Mutating a minibinder against Protein MIX23

Target, Protein MIX23: MSAGGQCENFLEFQESIKQMRALDDNIIYMLNTSLPTESFKGQVNSEKVCSNLFNQLQQIHKSREKKINDCILSSAESLKKLRELRENNRDDVDIDKKFKSEQRKLRLLQSEVNVEDIVNQRSLKAFKERCRTYIRTSAT

Starting minibinder: SPAAKELMATMSVLSVILSLAEKKDSMSREDLEKKFEKALKENPALSPKIIKQLRAVYKFMVQ

This is the structural model for those sequences.
């Protein structure tokens, strides 16, 4: 029984993703309040703040991306099985309902991917505006 | 200020969650939960609303 990457309760999954996206706001707010001030009167190292918060942001983004992708893969696998069952049981209303429900779930997941891209770009833009000289991610 | 203290506490617990997420395959479920609960207890500035959020994040990332 695999637990972590699956999204059996889709409403609960969507709520979890929303909670994870709220962490981006916390990190950006922390960034905005830690720079360019002399927080703790000279103890703040702007390079360390930027590096630490950027690492946290990247970990959170990777976790969300993986969870969404795992849910997509799980849904796609279920859809393949339901397609075969539906082909072999064309008059079965319950199988047809399950197939259509899984299709709807996959479409909603594709929407979650679009939202994720927008959220990630917004967070990264805010980060680059405040930390350009400190994290030096312009190698690409 | 009270808001700044809560933000610092939130980020402290988030750091623990991220560390536990990296170690989740090498620690027992009970030990992971114990460390998470300890982090919450050590950060009394957290409101019930933020504690609920952090529990959801822990479940999402560590479980």
């Amino acid at each position: 029984m695999s637990a972590g990457g699956q999204c059996e309760n889709f409403l609960e999954f969507q709520e979890s993703i929303k909670q994870m996206r709220a962490l981006d706001d916390n990190i950006i707010y922390m960034l905005n309040t830690s720079l360019p001030t002399e927080s703790f009167k000279g103890q703040v190292n702007s390079e360390k703040v930027c590096s630490n918060l950027f690492n946290q942001l990247q970990q959170i983004h990777k976790s969300r991306e993986k969870k969404i992708n795992d849910c997509i893969l799980s849904s796609a696998e279920s859809l393949k099985k339901l397609r075969e069952l539906r082909e072999n049981n064309r008059d079965d209303v319950d199988i047809d309902k399950k197939f259509k429900s899984e299709q709807r779930k996959l479409r909603l997941l594709q929407s979650e991917v679009n939202v994720e891209d927008i959220v990630n770009q917004r967070s990264l833009k805010a980060f680059k505006e405040r930390c350009r000289t400190y994290i030096r991610t312009s190698a690409t | 200020s009270p808001a700044a203290k809560e933000l610092m506490a939130t980020m402290s617990v988030l750091s623990v969650i991220l560390s536990l997420a990296e170690k989740k395959d090498s620690m027992s479920r009970e030990d992971l939960e114990k460390k998470f609960e300890k982090a919450l207890k050590e950060n009394p500035a957290l409101s019930p609303k933020i504690i609920k959020q952090l529990r959801a994040v822990y479940k999402f990332m560590v479980q």

All structures and effects on binding described here are computed rather than measured, so however reasonable they look, they remain predictions.

1. The binder mutation p.Met11Asn, in the first helix, decreases predicted affinity relative to the starting design. The original methionine lies against target Asn26, Ile27 and Met30, a largely nonpolar patch suited to its long, flexible side chain. Asparagine keeps none of these contacts, and the binder adopts a different pose in which the new residue only grazes target Arg107. A short, polar amide is probably a poor substitute for that hydrophobic packing. The starting design remains the reference, the design on which the next mutation is made and against which it is judged.

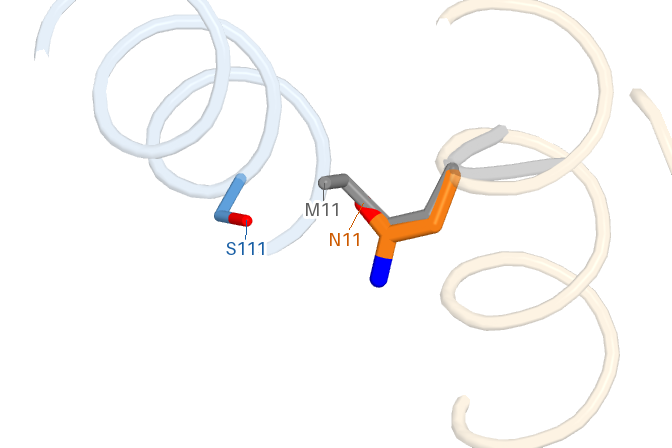
Binder p.Met11Asn with target Ser111, the old binder overlaid on the new pose, showing the old side chain in gray, the new one in orange and the target residue in blue. Dashes in these pictures mark polar contacts in a single prediction; the description keeps to bonds found in a majority of the models.

2. With p.Met8Lys, also in the binder's first helix, predicted affinity increases greatly. Methionine at this position rests on target Met30, whereas lysine has no lasting target contact, and the pose shifts. Binder Ala3 now meets target Thr33, binder Glu6 meets target Met30, and binder Leu7 trades target Tyr29 for Leu31. Meanwhile, binder Met11 leaves target Met30, and binder Glu22 loses its hydrogen bond to target Gln59. The benefit therefore seems indirect: a charged side chain that prefers water may favor a placement of the helix in which its neighbors fit better. The mutation is carried forward, and this variant becomes the reference.

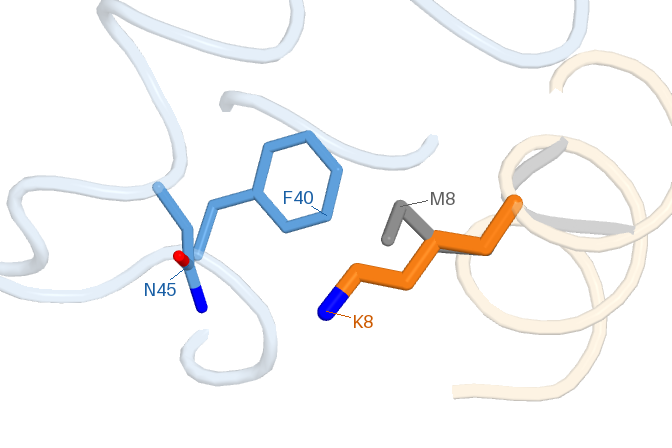
Binder p.Met8Lys with target Phe40 and Asn45, the old binder overlaid on the new pose.

3. At the binder's N-terminus, p.Ser1Thr leaves predicted affinity about the same. Serine sits in a loop and only brushes target Ser34, and threonine makes a similarly faint contact with target Thr37. The extra methyl group apparently finds little to rest on at this edge of the interface. The reference keeps serine.

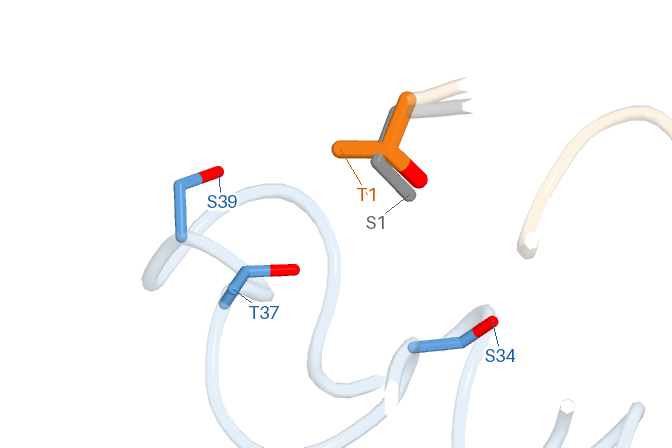
Binder p.Ser1Thr with target Ser34, Thr37 and Ser39.

4. At the same position, p.Ser1Asp produces no appreciable change in the modelled interface. The faint contact with target Ser34 disappears, and the negatively charged aspartate finds no steady partner. A carboxylate left in solvent would be expected to cost little and add little. The mutation is not retained.

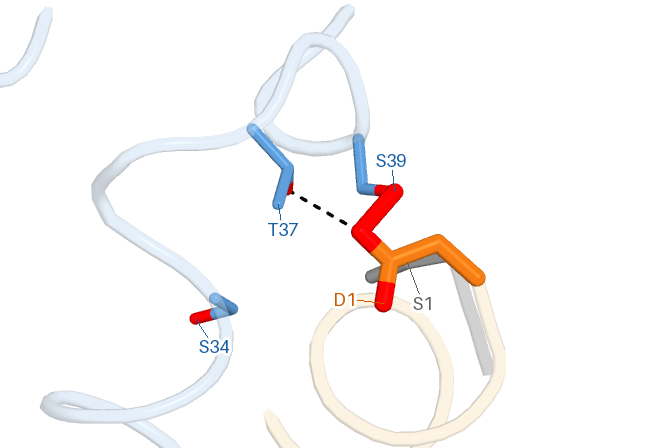
Binder p.Ser1Asp with target Ser34, Thr37 and Ser39.

5. In the binder's third helix, p.Lys59Arg holds predicted affinity roughly level. Lysine forms a salt bridge with target Glu12. Arginine preserves the positive charge but is modelled with other partners, making a hydrogen bond to target Ser16 and a backbone hydrogen bond with target Gln6. One polar arrangement seems to replace another of similar worth, and lysine stays in the reference.

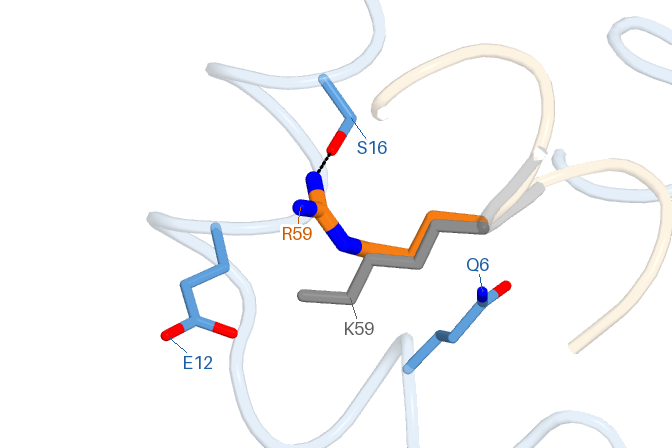
Binder p.Lys59Arg with target Gln6, Glu12 and Ser16.

6. When p.Leu18Gln is introduced into the binder's first helix, the modelled interface improves. Leucine lies against target Gln56 and Gln59, while glutamine only skims Gln59. Farther away, binder Phe60 gains a backbone hydrogen bond with target Ser63, and binder Met61 loses its packing against that serine. Leucine's branched side chain may be an awkward fit beside these target glutamines, with its removal letting other residues settle, although the local contacts alone do not explain the gain. This variant becomes the reference, which now carries Lys8 and Gln18.

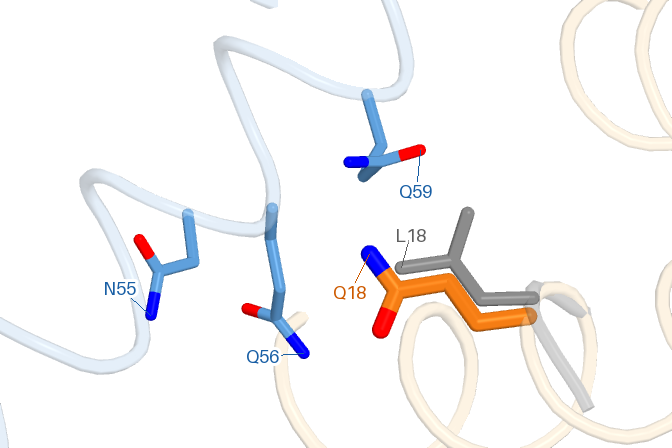
Binder p.Leu18Gln with target Asn55, Gln56 and Gln59.

7. Changing that residue again, with p.Gln18Met, makes little difference to predicted affinity. Where glutamine scarcely reaches target Gln59, methionine fits against target Gln56, Gln59 and Ile60, and binder Met61 also picks up target Gln59. More packing thus need not mean a better design. Glutamine and methionine are both flexible and unbranched near their ends, which suggests that shape may matter more here than polarity. The reference retains glutamine.

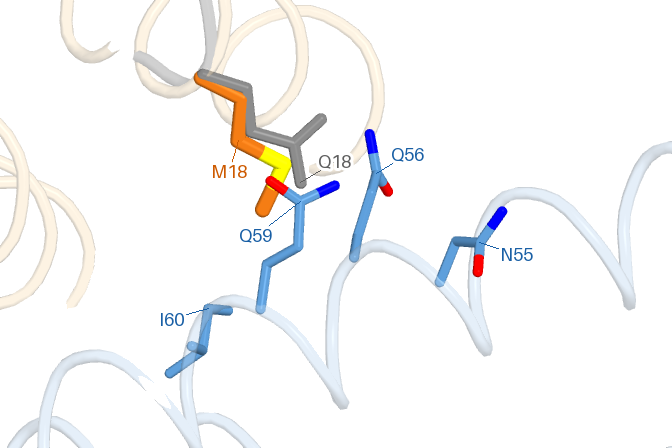
Binder p.Gln18Met with target Asn55, Gln56, Gln59 and Ile60.

8. The mutation p.Arg29Met, in the binder's second helix, leaves the modelled interface about as good as before. Arginine has only a glancing contact with target Met1, and methionine has no persistent contact at all. The position seems to lie outside the main binding surface, where removing a charge has little consequence. The reference is unchanged.

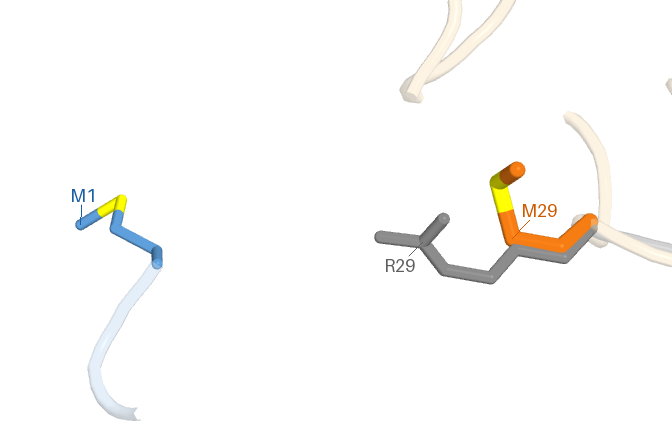
Binder p.Arg29Met with target Met1.

9. With p.Lys52Leu in the binder's third helix, predicted affinity is essentially unchanged. Lysine forms a salt bridge with target Glu15 and lies along target Gln19. Leucine keeps the Gln19 contact but cannot form the ion pair. Exposed salt bridges often contribute little because water solvates the separated charges well, and that may be the case here. Lysine is kept.

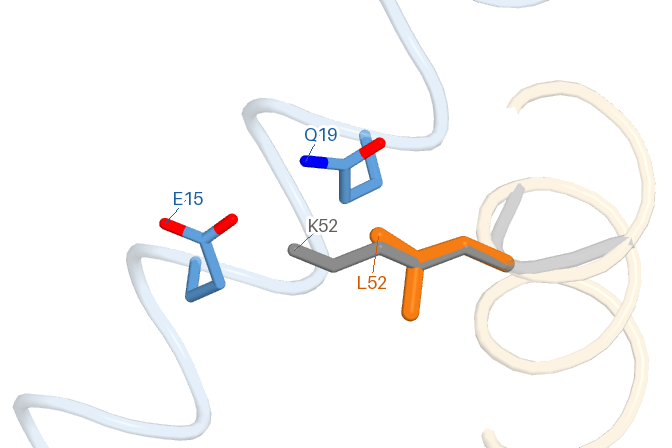
Binder p.Lys52Leu with target Glu15 and Gln19.

10. Back in the binder's second helix, p.Arg29Leu has no clear effect on predicted affinity. Like methionine, leucine gives up the marginal contact with target Met1 and finds no replacement. Elsewhere, binder Leu7 gains a contact with target Leu53, without evident benefit. The result again suggests that binder position 29 is peripheral, and arginine remains in the reference.

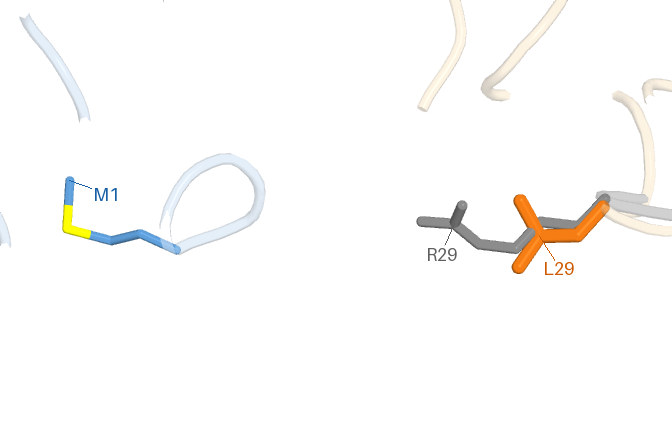
Binder p.Arg29Leu with target Met1.

11. The binder variant p.Lys52Arg roughly matches the reference in predicted affinity. Although arginine is also positive, it does not reproduce the salt bridge with target Glu15, and the packing against target Gln19 fades to a light touch. Conserving charge does not guarantee the same contacts, and these particular contacts appear dispensable. The mutation is not carried forward.

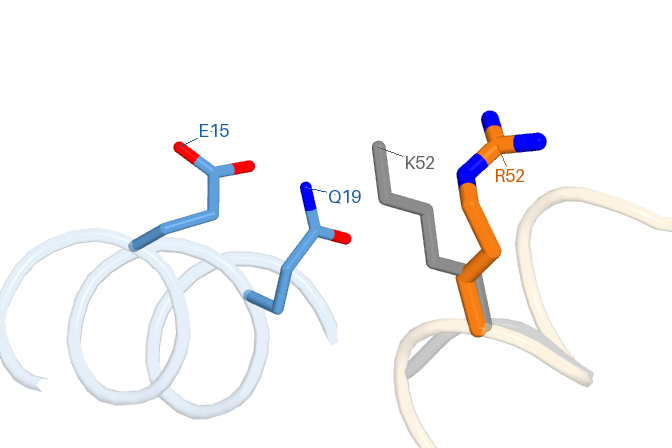
Binder p.Lys52Arg with target Glu15 and Gln19.

12. Near the start of the binder's first helix, p.Ala3Tyr neither increases nor decreases predicted affinity appreciably. Alanine touches target Thr33, and the much larger tyrosine extends across target Tyr29 and Met30 as well. There is room for an aromatic ring in the model, but the added packing may be offset by the cost of holding a bulky, partly exposed side chain in place. Alanine stays.

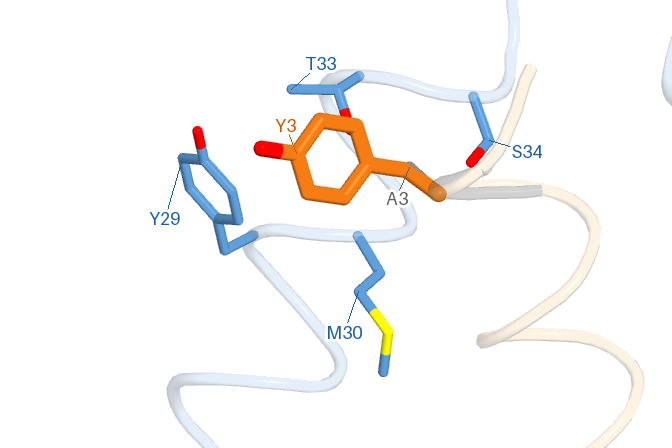
Binder p.Ala3Tyr with target Tyr29, Met30, Thr33 and Ser34.

13. After p.Glu6Asp, one turn along the same helix, the modelled interface is on a par with the reference. The shorter acidic side chain still rests on target Met30. Binder Thr10 gains a contact with that methionine, while binder Ala4 loses its backbone hydrogen bond with target Ser34. These small adjustments may cancel out, and the reference keeps glutamate.

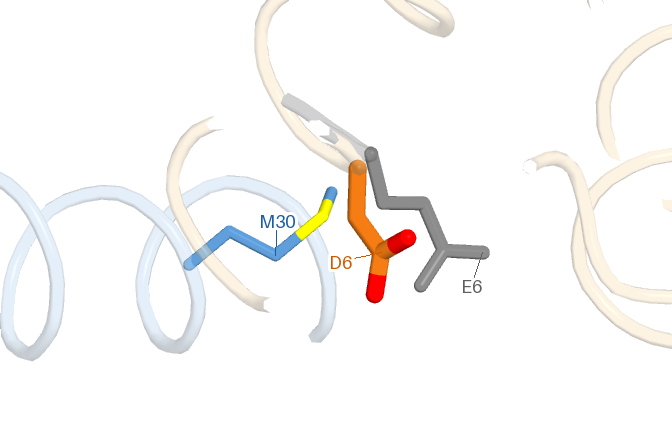
Binder p.Glu6Asp with target Met30.

14. In the binder's third helix, p.Lys52Gln leaves predicted affinity much where it was. Neutral glutamine maintains the packing against target Gln19 and loses the salt bridge with target Glu15. Since leucine, arginine and glutamine all do about as well as lysine, neither the ion pair nor the positive charge seems necessary at this position. The reference still carries lysine.

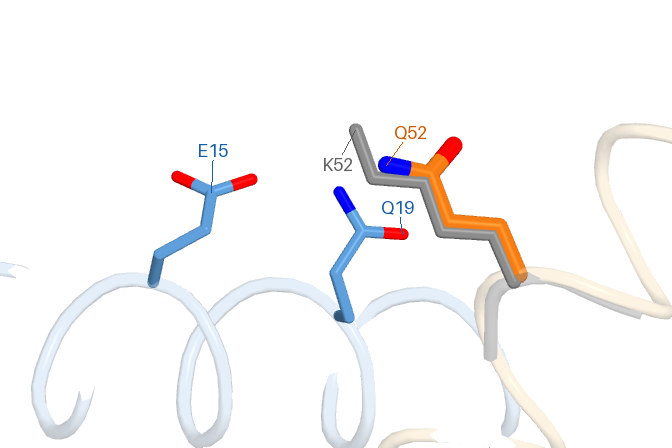
Binder p.Lys52Gln with target Glu15 and Gln19.

15. One turn earlier in that helix, p.Lys49His is approximately neutral for predicted affinity. Both the long, charged lysine and the shorter histidine ring make only slight contact with target Asn26. Neither appears to engage the target closely enough for the difference in chemistry to matter. The mutation is set aside.

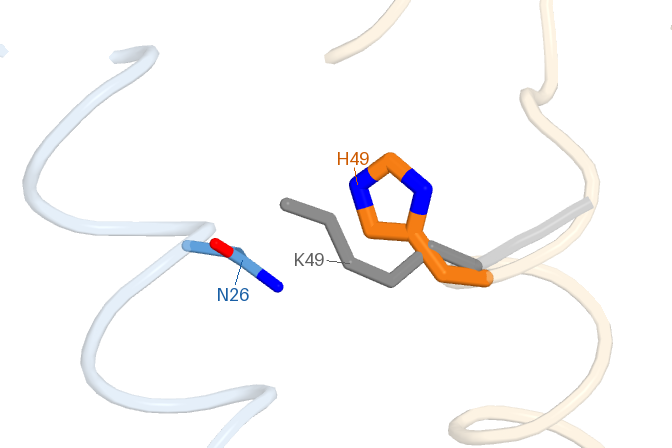
Binder p.Lys49His with target Asn26.

16. Placing a positive side chain at the binder's N-terminus, p.Ser1Lys, brings no real change in predicted affinity. A fleeting contact with target Ser34 gives way to an equally weak one with target Ser39. Hydroxyl-bearing, acidic and basic side chains all behave alike here, as might be expected of a mobile chain end. Serine is retained.

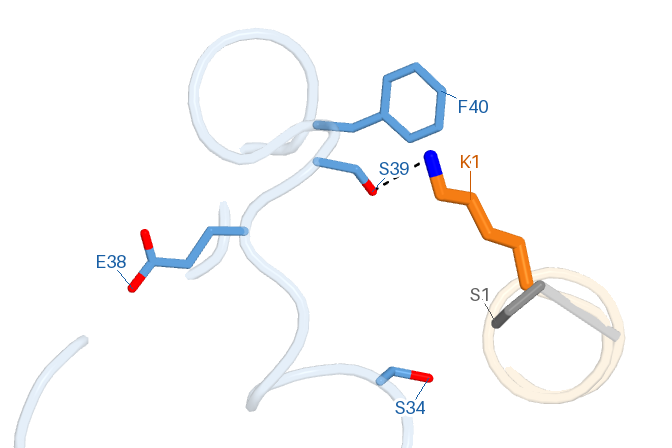
Binder p.Ser1Lys with target Ser34, Glu38, Ser39 and Phe40.

17. With p.Thr10Val in the binder's first helix, the modelled interface holds steady. Valine has nearly the shape of threonine, with a methyl group in place of the hydroxyl, and both sit against target Ile27. Binder Leu7 also gains a contact with target Leu53. The hydroxyl seems unnecessary, with a compact, branched side chain being sufficient. The reference keeps threonine.

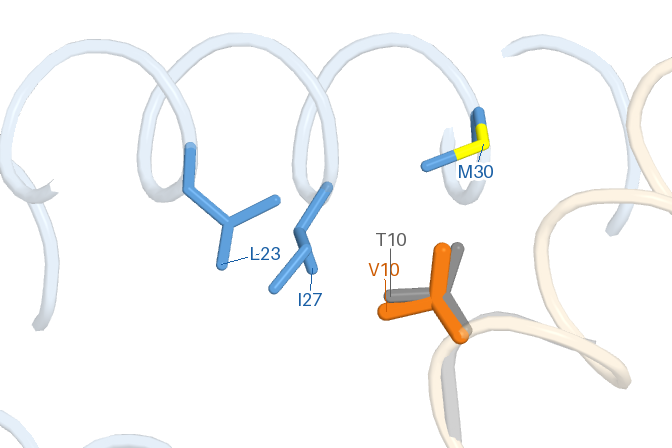
Binder p.Thr10Val with target Leu23, Ile27 and Met30.

18. The mutation p.Gln53Trp, in the binder's third helix, decreases predicted affinity sharply. Glutamine nestles among target Gln19, Ala22 and Leu23 and forms a hydrogen bond with target Asn26. The tryptophan variant cannot be placed reliably on the target, so its contacts are unknown. A likely explanation is that the large, rigid indole crowds a closely fitted site while also removing the amide that makes the hydrogen bond, though this variant cannot separate the two effects. Glutamine stays in the reference.

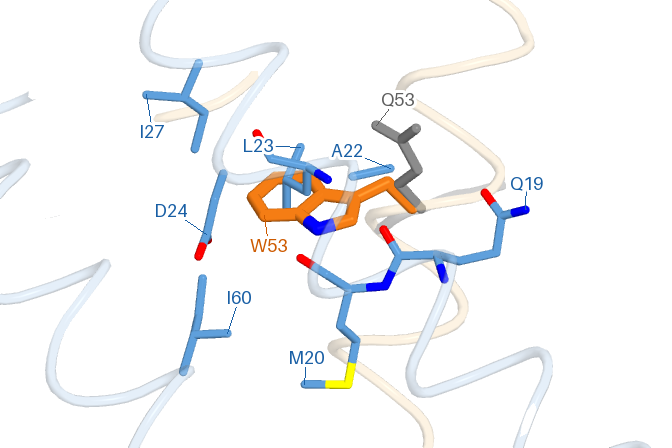
Binder p.Gln53Trp with target Gln19, Met20, Ala22, Leu23, Asp24, Ile27 and Ile60, the variant overlaid on the reference's pose.

The best design overall is variant 6, which combines p.Met8Lys and p.Leu18Gln. Its predicted affinity is far higher than that of the starting minibinder, and its interface is modelled with confidence.

Final minibinder: SPAAKELKATMSVLSVIQSLAEKKDSMSREDLEKKFEKALKENPALSPKIIKQLRAVYKFMVQ

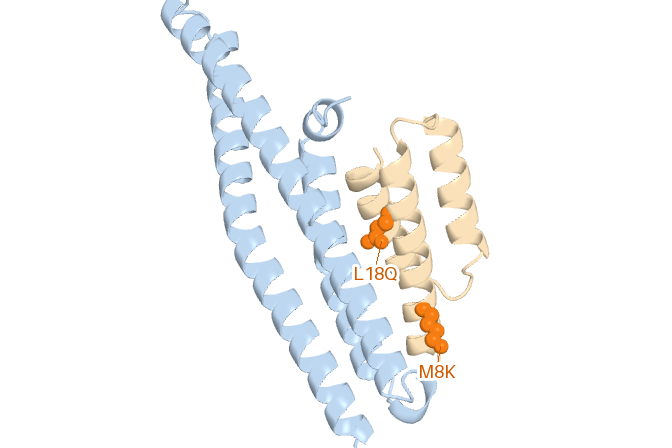
The whole final complex, with the target in pale blue, the binder in pale orange and the side chains introduced by p.Met8Lys and p.Leu18Gln as orange spheres.

Against MIX23, the predictions favor a binder that presents its first and third helices to a mostly helical target surface with a nonpolar center. On the first helix, hydrophobic side chains provide much of the contact: binder Leu7 meets target Met30 and Leu31, binder Met11 meets target Val49 and Leu53, and binder Leu14 meets target Gln56 and Ile60. A compact threonine or valine at binder position 10 covers target Ile27. Backbone hydrogen bonds link binder Ala4 with target Ser34 and binder Met11 with target Gln56.

On the third helix, the models favor glutamine at binder position 53, where it combines close packing with a hydrogen bond to target Asn26. The aromatic binder Phe60 lies among target Phe13, Ser16, Ile17, Met20, Arg64 and Lys67. Binder Ile50, Ala56, Val57 and Met61 extend the nonpolar face over a surface that includes target Ser16, Met20, Leu23 and Ile60. The value of these nonpolar residues, like that of binder Leu7 and Leu14, is inferred from their contacts, since no variant changes them.

Beside this core, the predictions strongly prefer lysine to methionine at binder position 8, apparently through its effect on the pose. They also prefer glutamine to leucine at binder position 18, where methionine does about as well as glutamine. Binder positions 1, 3, 6, 29, 49, 52 and 59 tolerate the replacements tried, and extra packing or rearranged polar contacts there bring no clear predicted gain. The changes to avoid, according to the models, are a short polar residue such as asparagine at binder position 11, tested only in the starting design, and above all a bulky ring such as tryptophan at binder position 53.